The target is an MmcQ/YjbR family DNA-binding protein from Shinella zoogloeoides.

Target sequence: MISDDLVTMALGMPGAQENAHFGKRDFRVGEKIFMSLPDPGRAVLKFTPDQQSMVMETDPGLCAPVPGGWGRKGWTSVYFDGADGERVRELIAAAWRNVAPKRLVTPSLH

Starting nanobody, numbered sequentially along the chain: QVQLQESGGGLVQPGGSLRLSCAASGTDSDFFHAGWYRQAPGKERELVASIIDKDNRGYAESVEGRFTISRDNVKNTLYLQMNSLKPEDTAMYYCRDEVTASWGQGTQVTVSS

The two are predicted to dock like this:
């Protein structure tokens, strides 16, 4: 996978918008960040701590916590070079769901 | 509820320095992605400094080399060190936690000629 694939996946989420601060890209819904692209081959997603633990067990080597207290809060690096695209899409959707306004999440659960 | 409060503004002579602080109260702010913005009278609010991810920092061209953004995730505080201040830096300065989309109330910086 390349970063453009992740951009397409992130912008496919309901209400998603791209932002950039001095060339560093992030993706928001309701103005809250669910994904950033700080480095080539690495995305950072907003998981819950439980989601982070589960992904590390089910997908060895795909993810690692961001160092320190942010990692303990669920901020997670995803190393997407060579990763399965459908799996990465699922991870992006999970991160989006964690911060999206309830009205965007709730209709899909009917 | 997240509340952000800036401090450290004031009146300073050209060439002087100020250090702005932004303290978060509440449980959700962590400054993992954060920025300092400023708004001069009659102008749009502009981003002047950002810090994202582990330690990726960026600056507006007008302040690069003079301003330094930093954070302390133990104290849950964002900082802006402003050196070599110019009259053009006169503005209301706002912190923002980009993750929570939270704004501070602002602190006035006035650089008198």
């Amino acid at each position: 996978m390349i970063s453009d694939d992740l951009v397409t996946m992130a912008l496919g989420m309901p209400g998603a918008q791209e932002n950039a601060h001095f060339g560093k890209r992030d993706f928001r819904v309701g103005e809250k960040i669910f994904m950033s692209l700080p480095d080539p081959g690495r995305a950072v997603l907003k998981f819950t701590p439980d989601q982070q633990s589960m992904v590390m067990e089910t997908d060895p080597g795909l993810c690692a916590p961001v160092p320190g207290g942010w990692g303990r809060k669920g901020w997670t690096s995803v190393y997407f070079d060579g990763a399965d695209g459908e799996r990465v899409r699922e991870l992006i959707a999970a991160a989006w769901r964690n911060v999206a306004p309830k009205r965007l999440v709730t209709p899909s659960l009917h | 509820q997240v509340q952000l409060q800036e401090s450290g503004g004031g009146l300073v002579q050209p060439g002087g320095s100020l250090r702005l602080s932004c303290a978060a109260s509440g449980t959700d702010s962590d400054f993992f992605h954060a920025g300092w913005y400023r708004q001069a009278p009659g102008k749009e609010r502009e981003l002047v400094a950002s810090i994202i991810d582990k330690d990726n920092r960026g600056y507006a061209e007008s302040v690069e080399g003079r301003f330094t953004i930093s954070r302390d995730n133990v104290k849950n505080t964002l900082y802006l060190q402003m050196n070599s201040l110019k009259p053009e830096d006169t503005a209301m300065y706002y912190c923002r936690d980009e993750v929570t989309a939270s704004w501070g109330q602002g602190t006035q910086v006035t650089v008198s000629s």

All structures and binding effects described here are computed predictions, not measurements.

## Mutant 1

Tyr59→Arg, in the binder's CDR2, leaves predicted binding about the same. Either side chain only grazes the target's Phe22, so the position seems to contribute little. The starting design remains the incumbent.

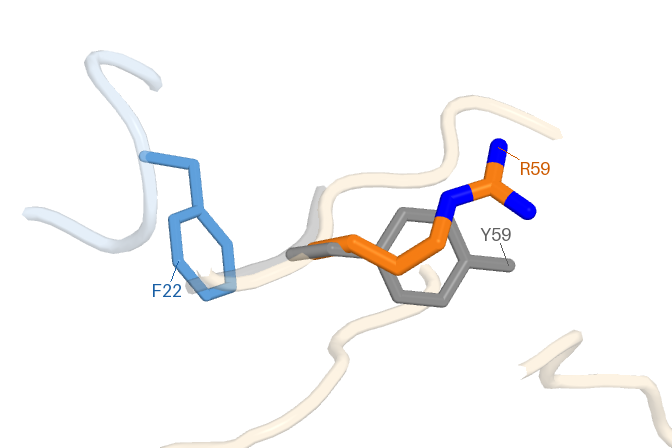
Tyr59→Arg beside target Phe22, with the old side chain gray, the new one orange and the target's residues blue. Dashes in these pictures mark polar contacts in a single prediction; the discussion ignores those that don't recur across predictions.

## Mutant 2

His33→Phe, in CDR1, ranks lower. Histidine rests against target Ile33 and hydrogen-bonds to target Ser36. Phenylalanine touches both but has no polar atom to make that bond, which may explain the drop.

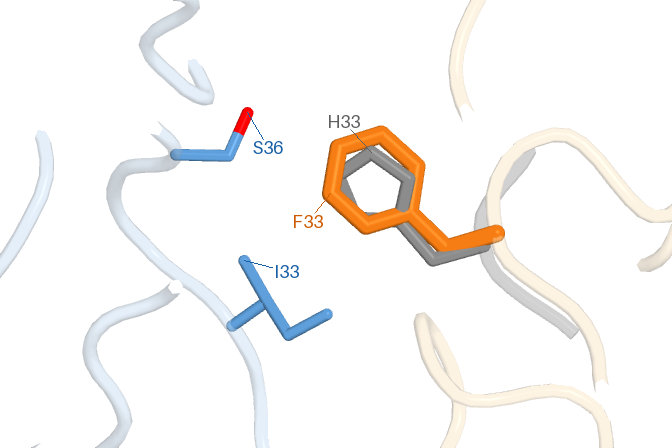
His33→Phe with target Ile33 and Ser36.

## Mutant 3

Ser29→Tyr in CDR1 and Gly58→Val in CDR2 are together predicted to impair binding. Valine adds contact with target His21, Phe22 and Lys24, while tyrosine finds no lasting partner. Hydrogen bonds form in CDR2, but CDR1 loses those to target Trp75 and Ser36, perhaps a poor trade.

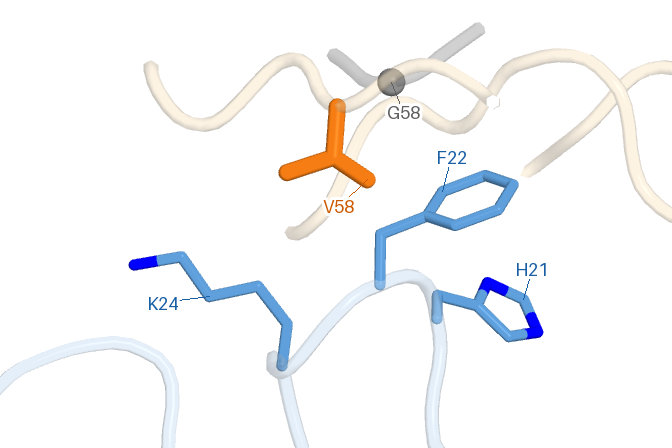
Gly58→Val with target His21, Phe22 and Lys24.

## Mutant 4

With Ile52→Glu and Tyr59→Leu in CDR2 and Val99→Trp in CDR3, predicted binding is stronger. Where valine reaches only target Trp75, the larger tryptophan also meets Ile33, Lys46 and the target's own Val99. Glu52 keeps isoleucine's contact with target Lys24 and adds a hydrogen bond to His21, while Leu59 stays peripheral. Both the broader packing and the new bond plausibly help, and all three swaps enter the incumbent.

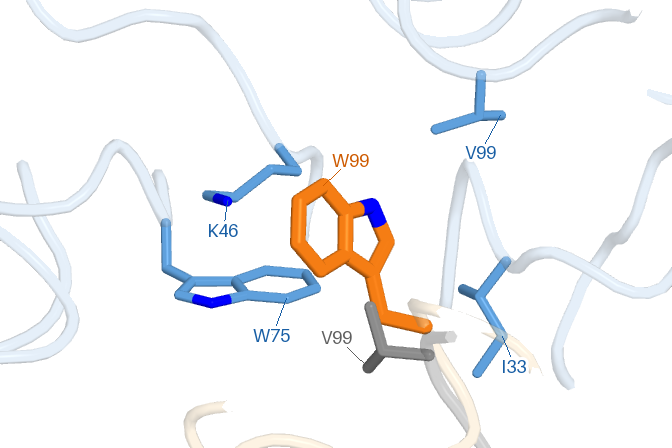
Binder Val99→Trp with target Ile33, Lys46, Trp75 and Val99.

## Mutant 5

The CDR2 swaps Ser50→Thr, Glu52→Leu and Leu59→Gln rank far lower than the incumbent. Positions 50 and 59 meet target Phe22 as before. Leu52 reaches target Pro38 but cannot hydrogen-bond to His21, and binder Asp30 loses its bond to target Trp75. These polar losses may contribute, though no single swap can be blamed.

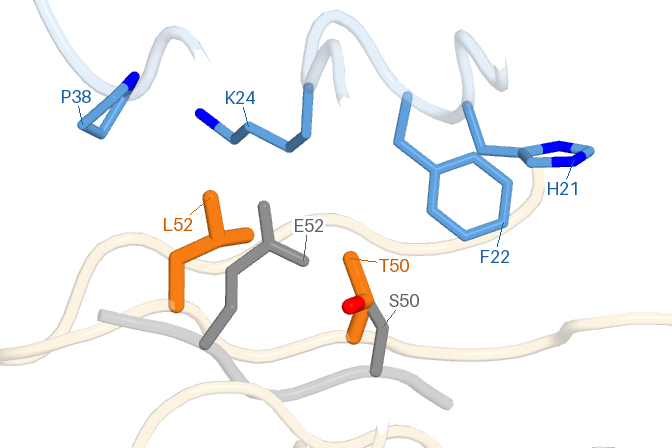
Glu52→Leu and Ser50→Thr with target His21, Phe22, Lys24 and Pro38.

## Mutant 6

Combining Asp30→Asn, Asp53→Tyr and Ala101→Ile, one in each CDR, makes predicted binding much weaker. The binder cannot be placed reliably, so its new contacts are unknown. In the incumbent, Asp53 forms a salt bridge with target Arg42 that tyrosine could not keep, which is one possible cause.

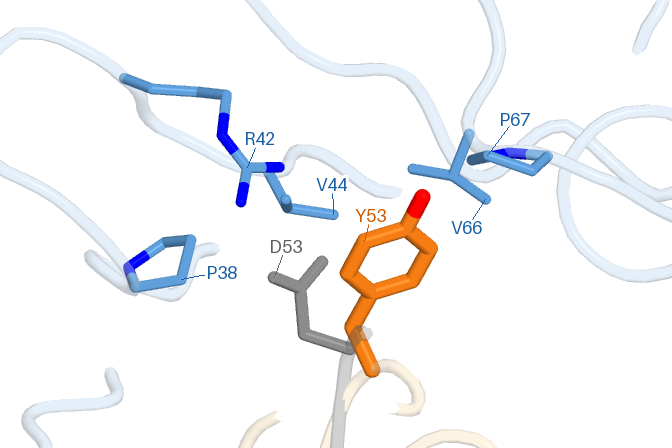
Asp53→Tyr with target Pro38, Arg42, Val44, Val66 and Pro67.

## Mutant 7

Lys54→Asp in CDR2 with Trp99→Lys in CDR3 is predicted to impair binding severely. Lys99 still touches target Trp75, but gives up the ring's wider packing and puts a positive charge near target Lys46. Asp54 removes a like-charge pairing with target Arg42 yet gains no stable contact, and the neighbouring Asp53 loses its salt bridge to that arginine.

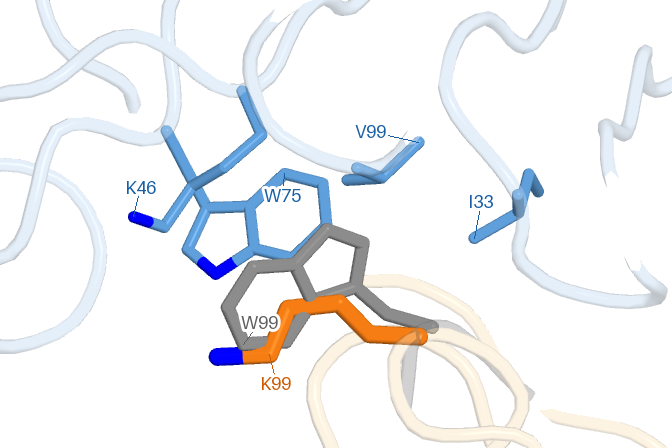
Binder Trp99→Lys with target Ile33, Lys46, Trp75 and Val99.

## Mutant 8

Asp30→Phe in CDR1 plus Thr100→Tyr in CDR3 ranks higher and becomes the incumbent. Threonine only brushes target Lys32, whereas tyrosine lies against target Trp75, and binder Trp99 gains a main-chain hydrogen bond with target Ile33. Phe30 keeps the backbone bond to target Trp70 but sheds aspartate's other contacts. The benefit therefore looks more likely to come from CDR3, although neither swap is tested alone.

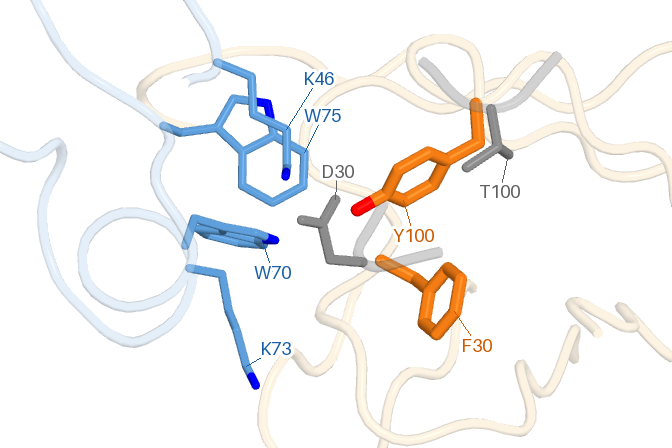
Asp30→Phe and Thr100→Tyr with target Lys46, Trp70, Lys73 and Trp75.

## Mutant 9

With Asn56→Gln in CDR2 and Glu98→Gln and Tyr100→Leu in CDR3, the design ranks far lower, and no dependable binding mode emerges. Asn56 has little contact to lose. The likelier costs are the charge that pairs Glu98 with target Arg28 and the ring that Tyr100 sets against target Trp75.

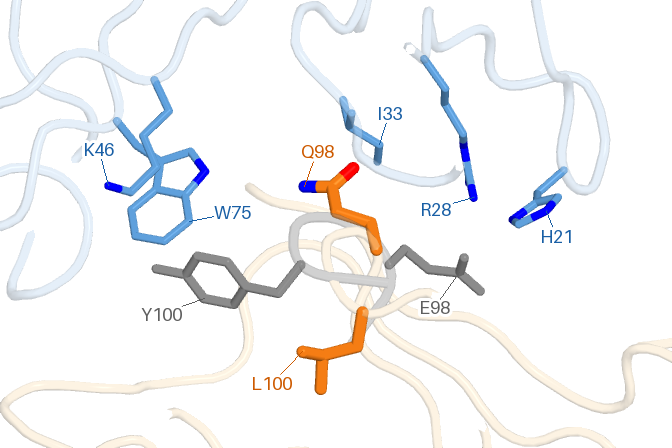
Glu98→Gln and Tyr100→Leu, laid onto the earlier pose, with target His21, Arg28, Ile33, Lys46 and Trp75.

## Mutant 10

Trp99→Val, restoring the starting residue, leaves predicted binding much weaker. Tryptophan spans target Ile33, Ser36, Val44, Lys46 and Trp75 and hydrogen-bonds to the Ile33 backbone. Valine retains only the Trp75 contact. This single swap shows the incumbent's dependence on Trp99, probably because its broad ring covers a stretch of the target's strands that a short side chain cannot.

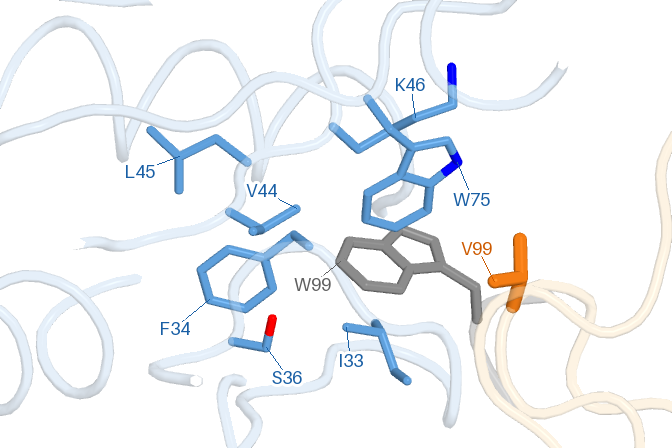
Trp99→Val with target residues including Ile33, Ser36, Val44, Lys46 and Trp75.

## Mutant 11

Lys54→Leu, in CDR2, is predicted to improve binding and joins the incumbent. Lysine forms a salt bridge with target Asp39 but also sits near the positive Arg42. Leucine instead settles against target Pro67, and binder Glu52 recovers the hydrogen bond to target His21 that lapses in mutant 8. Nonpolar contact and relief from repulsion appear to outweigh the lost salt bridge.

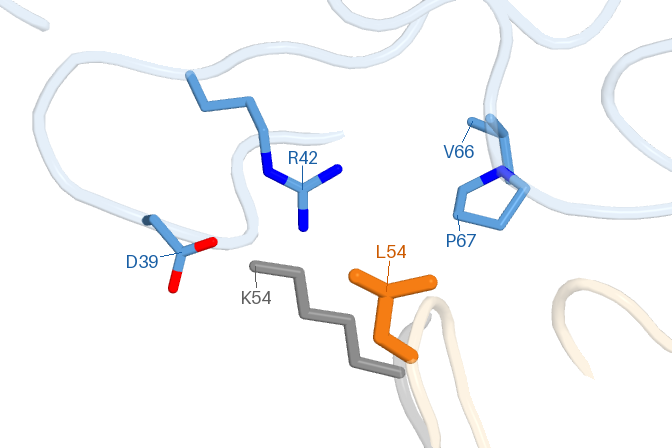
Lys54→Leu with target Asp39, Arg42, Val66 and Pro67.

## Mutant 12

Asp28→Leu in CDR1 and Arg96→Leu in CDR3 together rank far lower, leaving the binder's placement uncertain. Asp28 only skims target Lys73, while Arg96 forms a salt bridge with target Glu31. Losing the arginine is thus the more obvious suspect, despite its closeness to the like-charged target Arg28.

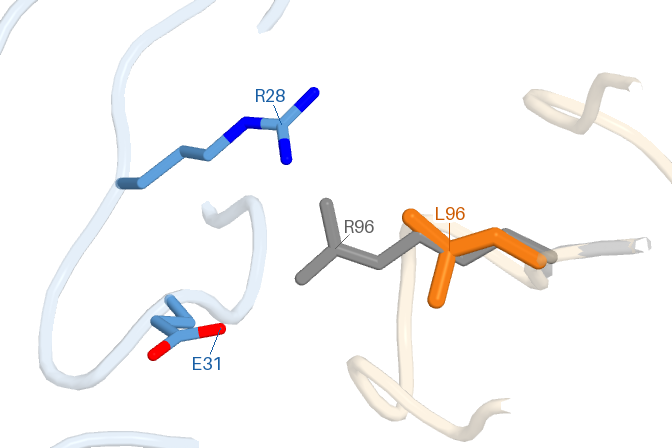
Arg96→Leu, laid onto the earlier pose, with target Arg28 and Glu31.

## Mutant 13

The CDR3 pair Arg96→Asp and Ala101→Trp is predicted to impair binding greatly. No trustworthy complex results, so only the old contacts offer clues. Aspartate might suit target Arg28 but would face the negative Glu31, and tryptophan may be too bulky where alanine fits against target Glu31 and Lys32.

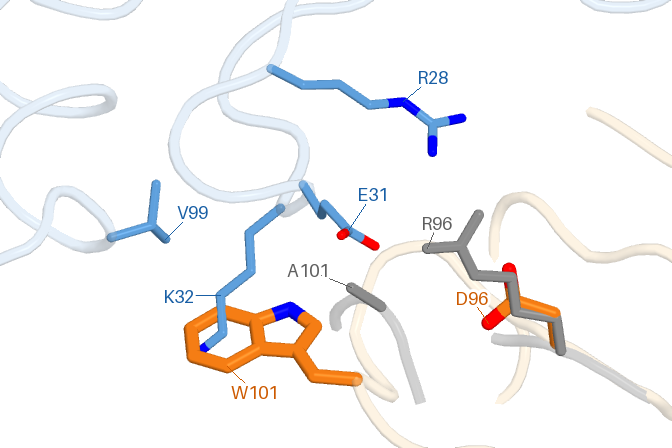
Ala101→Trp and Arg96→Asp, laid onto the earlier pose, with target Arg28, Glu31, Lys32 and Val99.

## Mutant 14

After Phe32→Ser, Ser50→Asp and Tyr100→Glu, one in each CDR, predicted binding is far weaker. Phe32 nestles among target Val44, Val66, Trp70 and Trp75, of which serine reaches only Trp70. Asp50 gains a salt bridge to target Lys24, and Glu100 exchanges packing against target Trp75 for one to Lys46. The new charge pairs seem unable to replace the aromatic contacts.

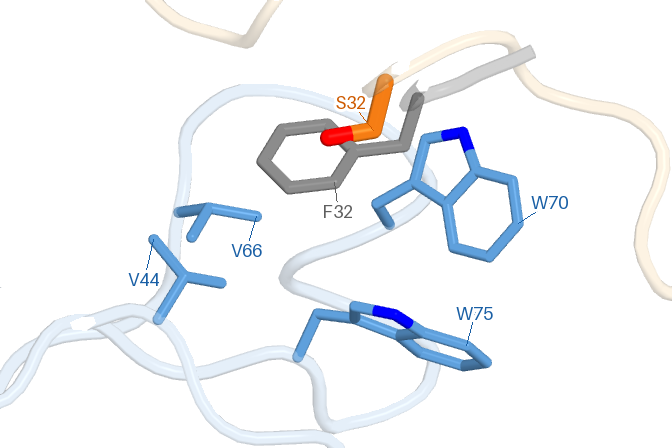
Phe32→Ser with target Val44, Val66, Trp70 and Trp75.

## Mutant 15

Phe32→Val with Arg96→Pro ranks far lower, and the modelled complex is too uncertain to read. Valine offers less bulk to the target's hydrophobic patch. Proline cannot pair with target Glu31 and may also distort the base of CDR3.

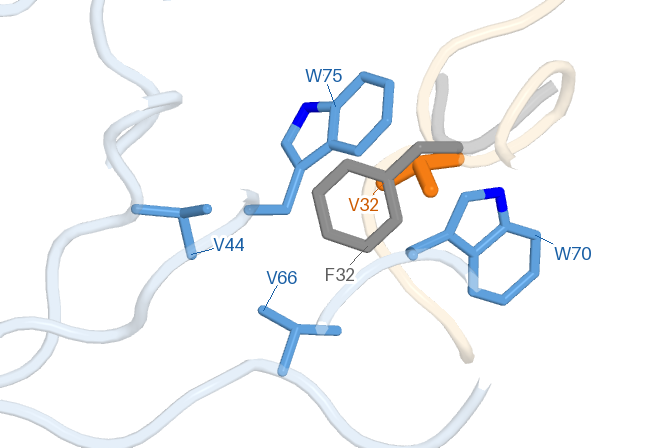
Phe32→Val, laid onto the earlier pose, with target Val44, Val66, Trp70 and Trp75.

## Mutant 16

Phe32→Val alone is predicted to impair binding sharply. Valine still meets target Trp70 and Trp75 but no longer reaches Val44 or Val66, and the contacts of binder Asp53 and Leu54 shift. Being hydrophobic is apparently not enough here without the ring's reach.

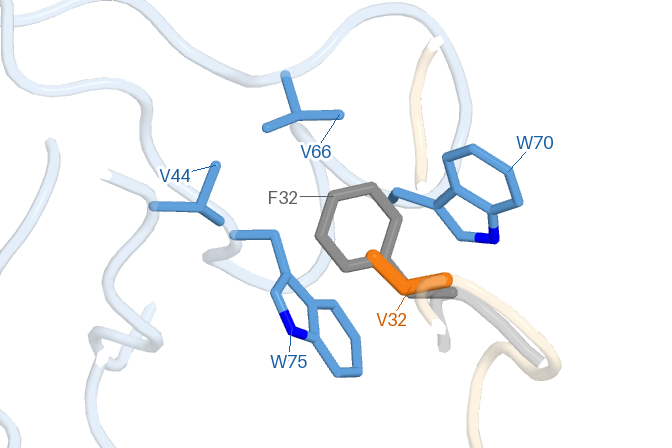
Phe32→Val with target Val44, Val66, Trp70 and Trp75.

## What the target wants

The best design is mutant 11, which ranks far higher than the start. It carries Asp30→Phe, Ile52→Glu, Lys54→Leu, Tyr59→Leu, Val99→Trp and Thr100→Tyr.

Final sequence: QVQLQESGGGLVQPGGSLRLSCAASGTDSFFFHAGWYRQAPGKERELVASIEDLDNRGLAESVEGRFTISRDNVKNTLYLQMNSLKPEDTAMYYCRDEWYASWGQGTQVTVSS

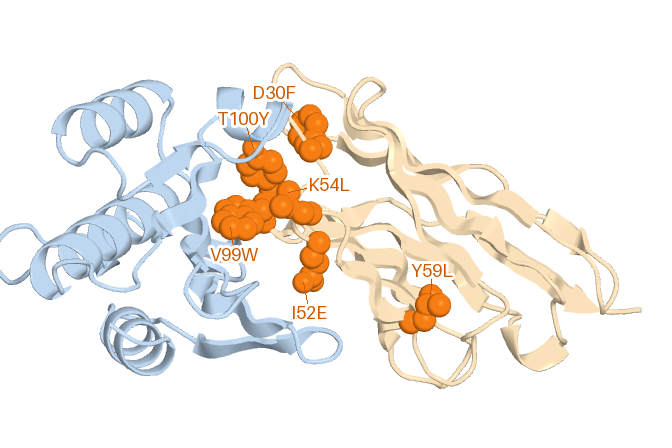
The final complex, target pale blue and binder pale orange, with side chains that differ from the start as orange spheres.

The predictions most clearly favor large aromatic side chains at binder positions 32 and 99. Phe32 occupies the target's patch of Val44, Val66, Trp70 and Trp75, and Trp99 covers the adjoining strands around Ile33 and Lys46. Single swaps also support leucine over lysine at 54, beside target Pro67, and histidine over phenylalanine at 33. Tyr100 against target Trp75 looks useful, though it arrives together with Phe30.

Around this core, the favored design pairs binder Asp53, Arg96 and Glu98 with target Arg42, Glu31 and Arg28, respectively, and binder Glu52 hydrogen-bonds to target His21. Support for these comes only from combined swaps and is less certain. Position 59 appears to matter little.

The predictions argue against shrinking Phe32 or Trp99, placing positive charge near target Lys46 or Arg42, removing those three salt bridges, or trading aromatic packing for new charge pairs.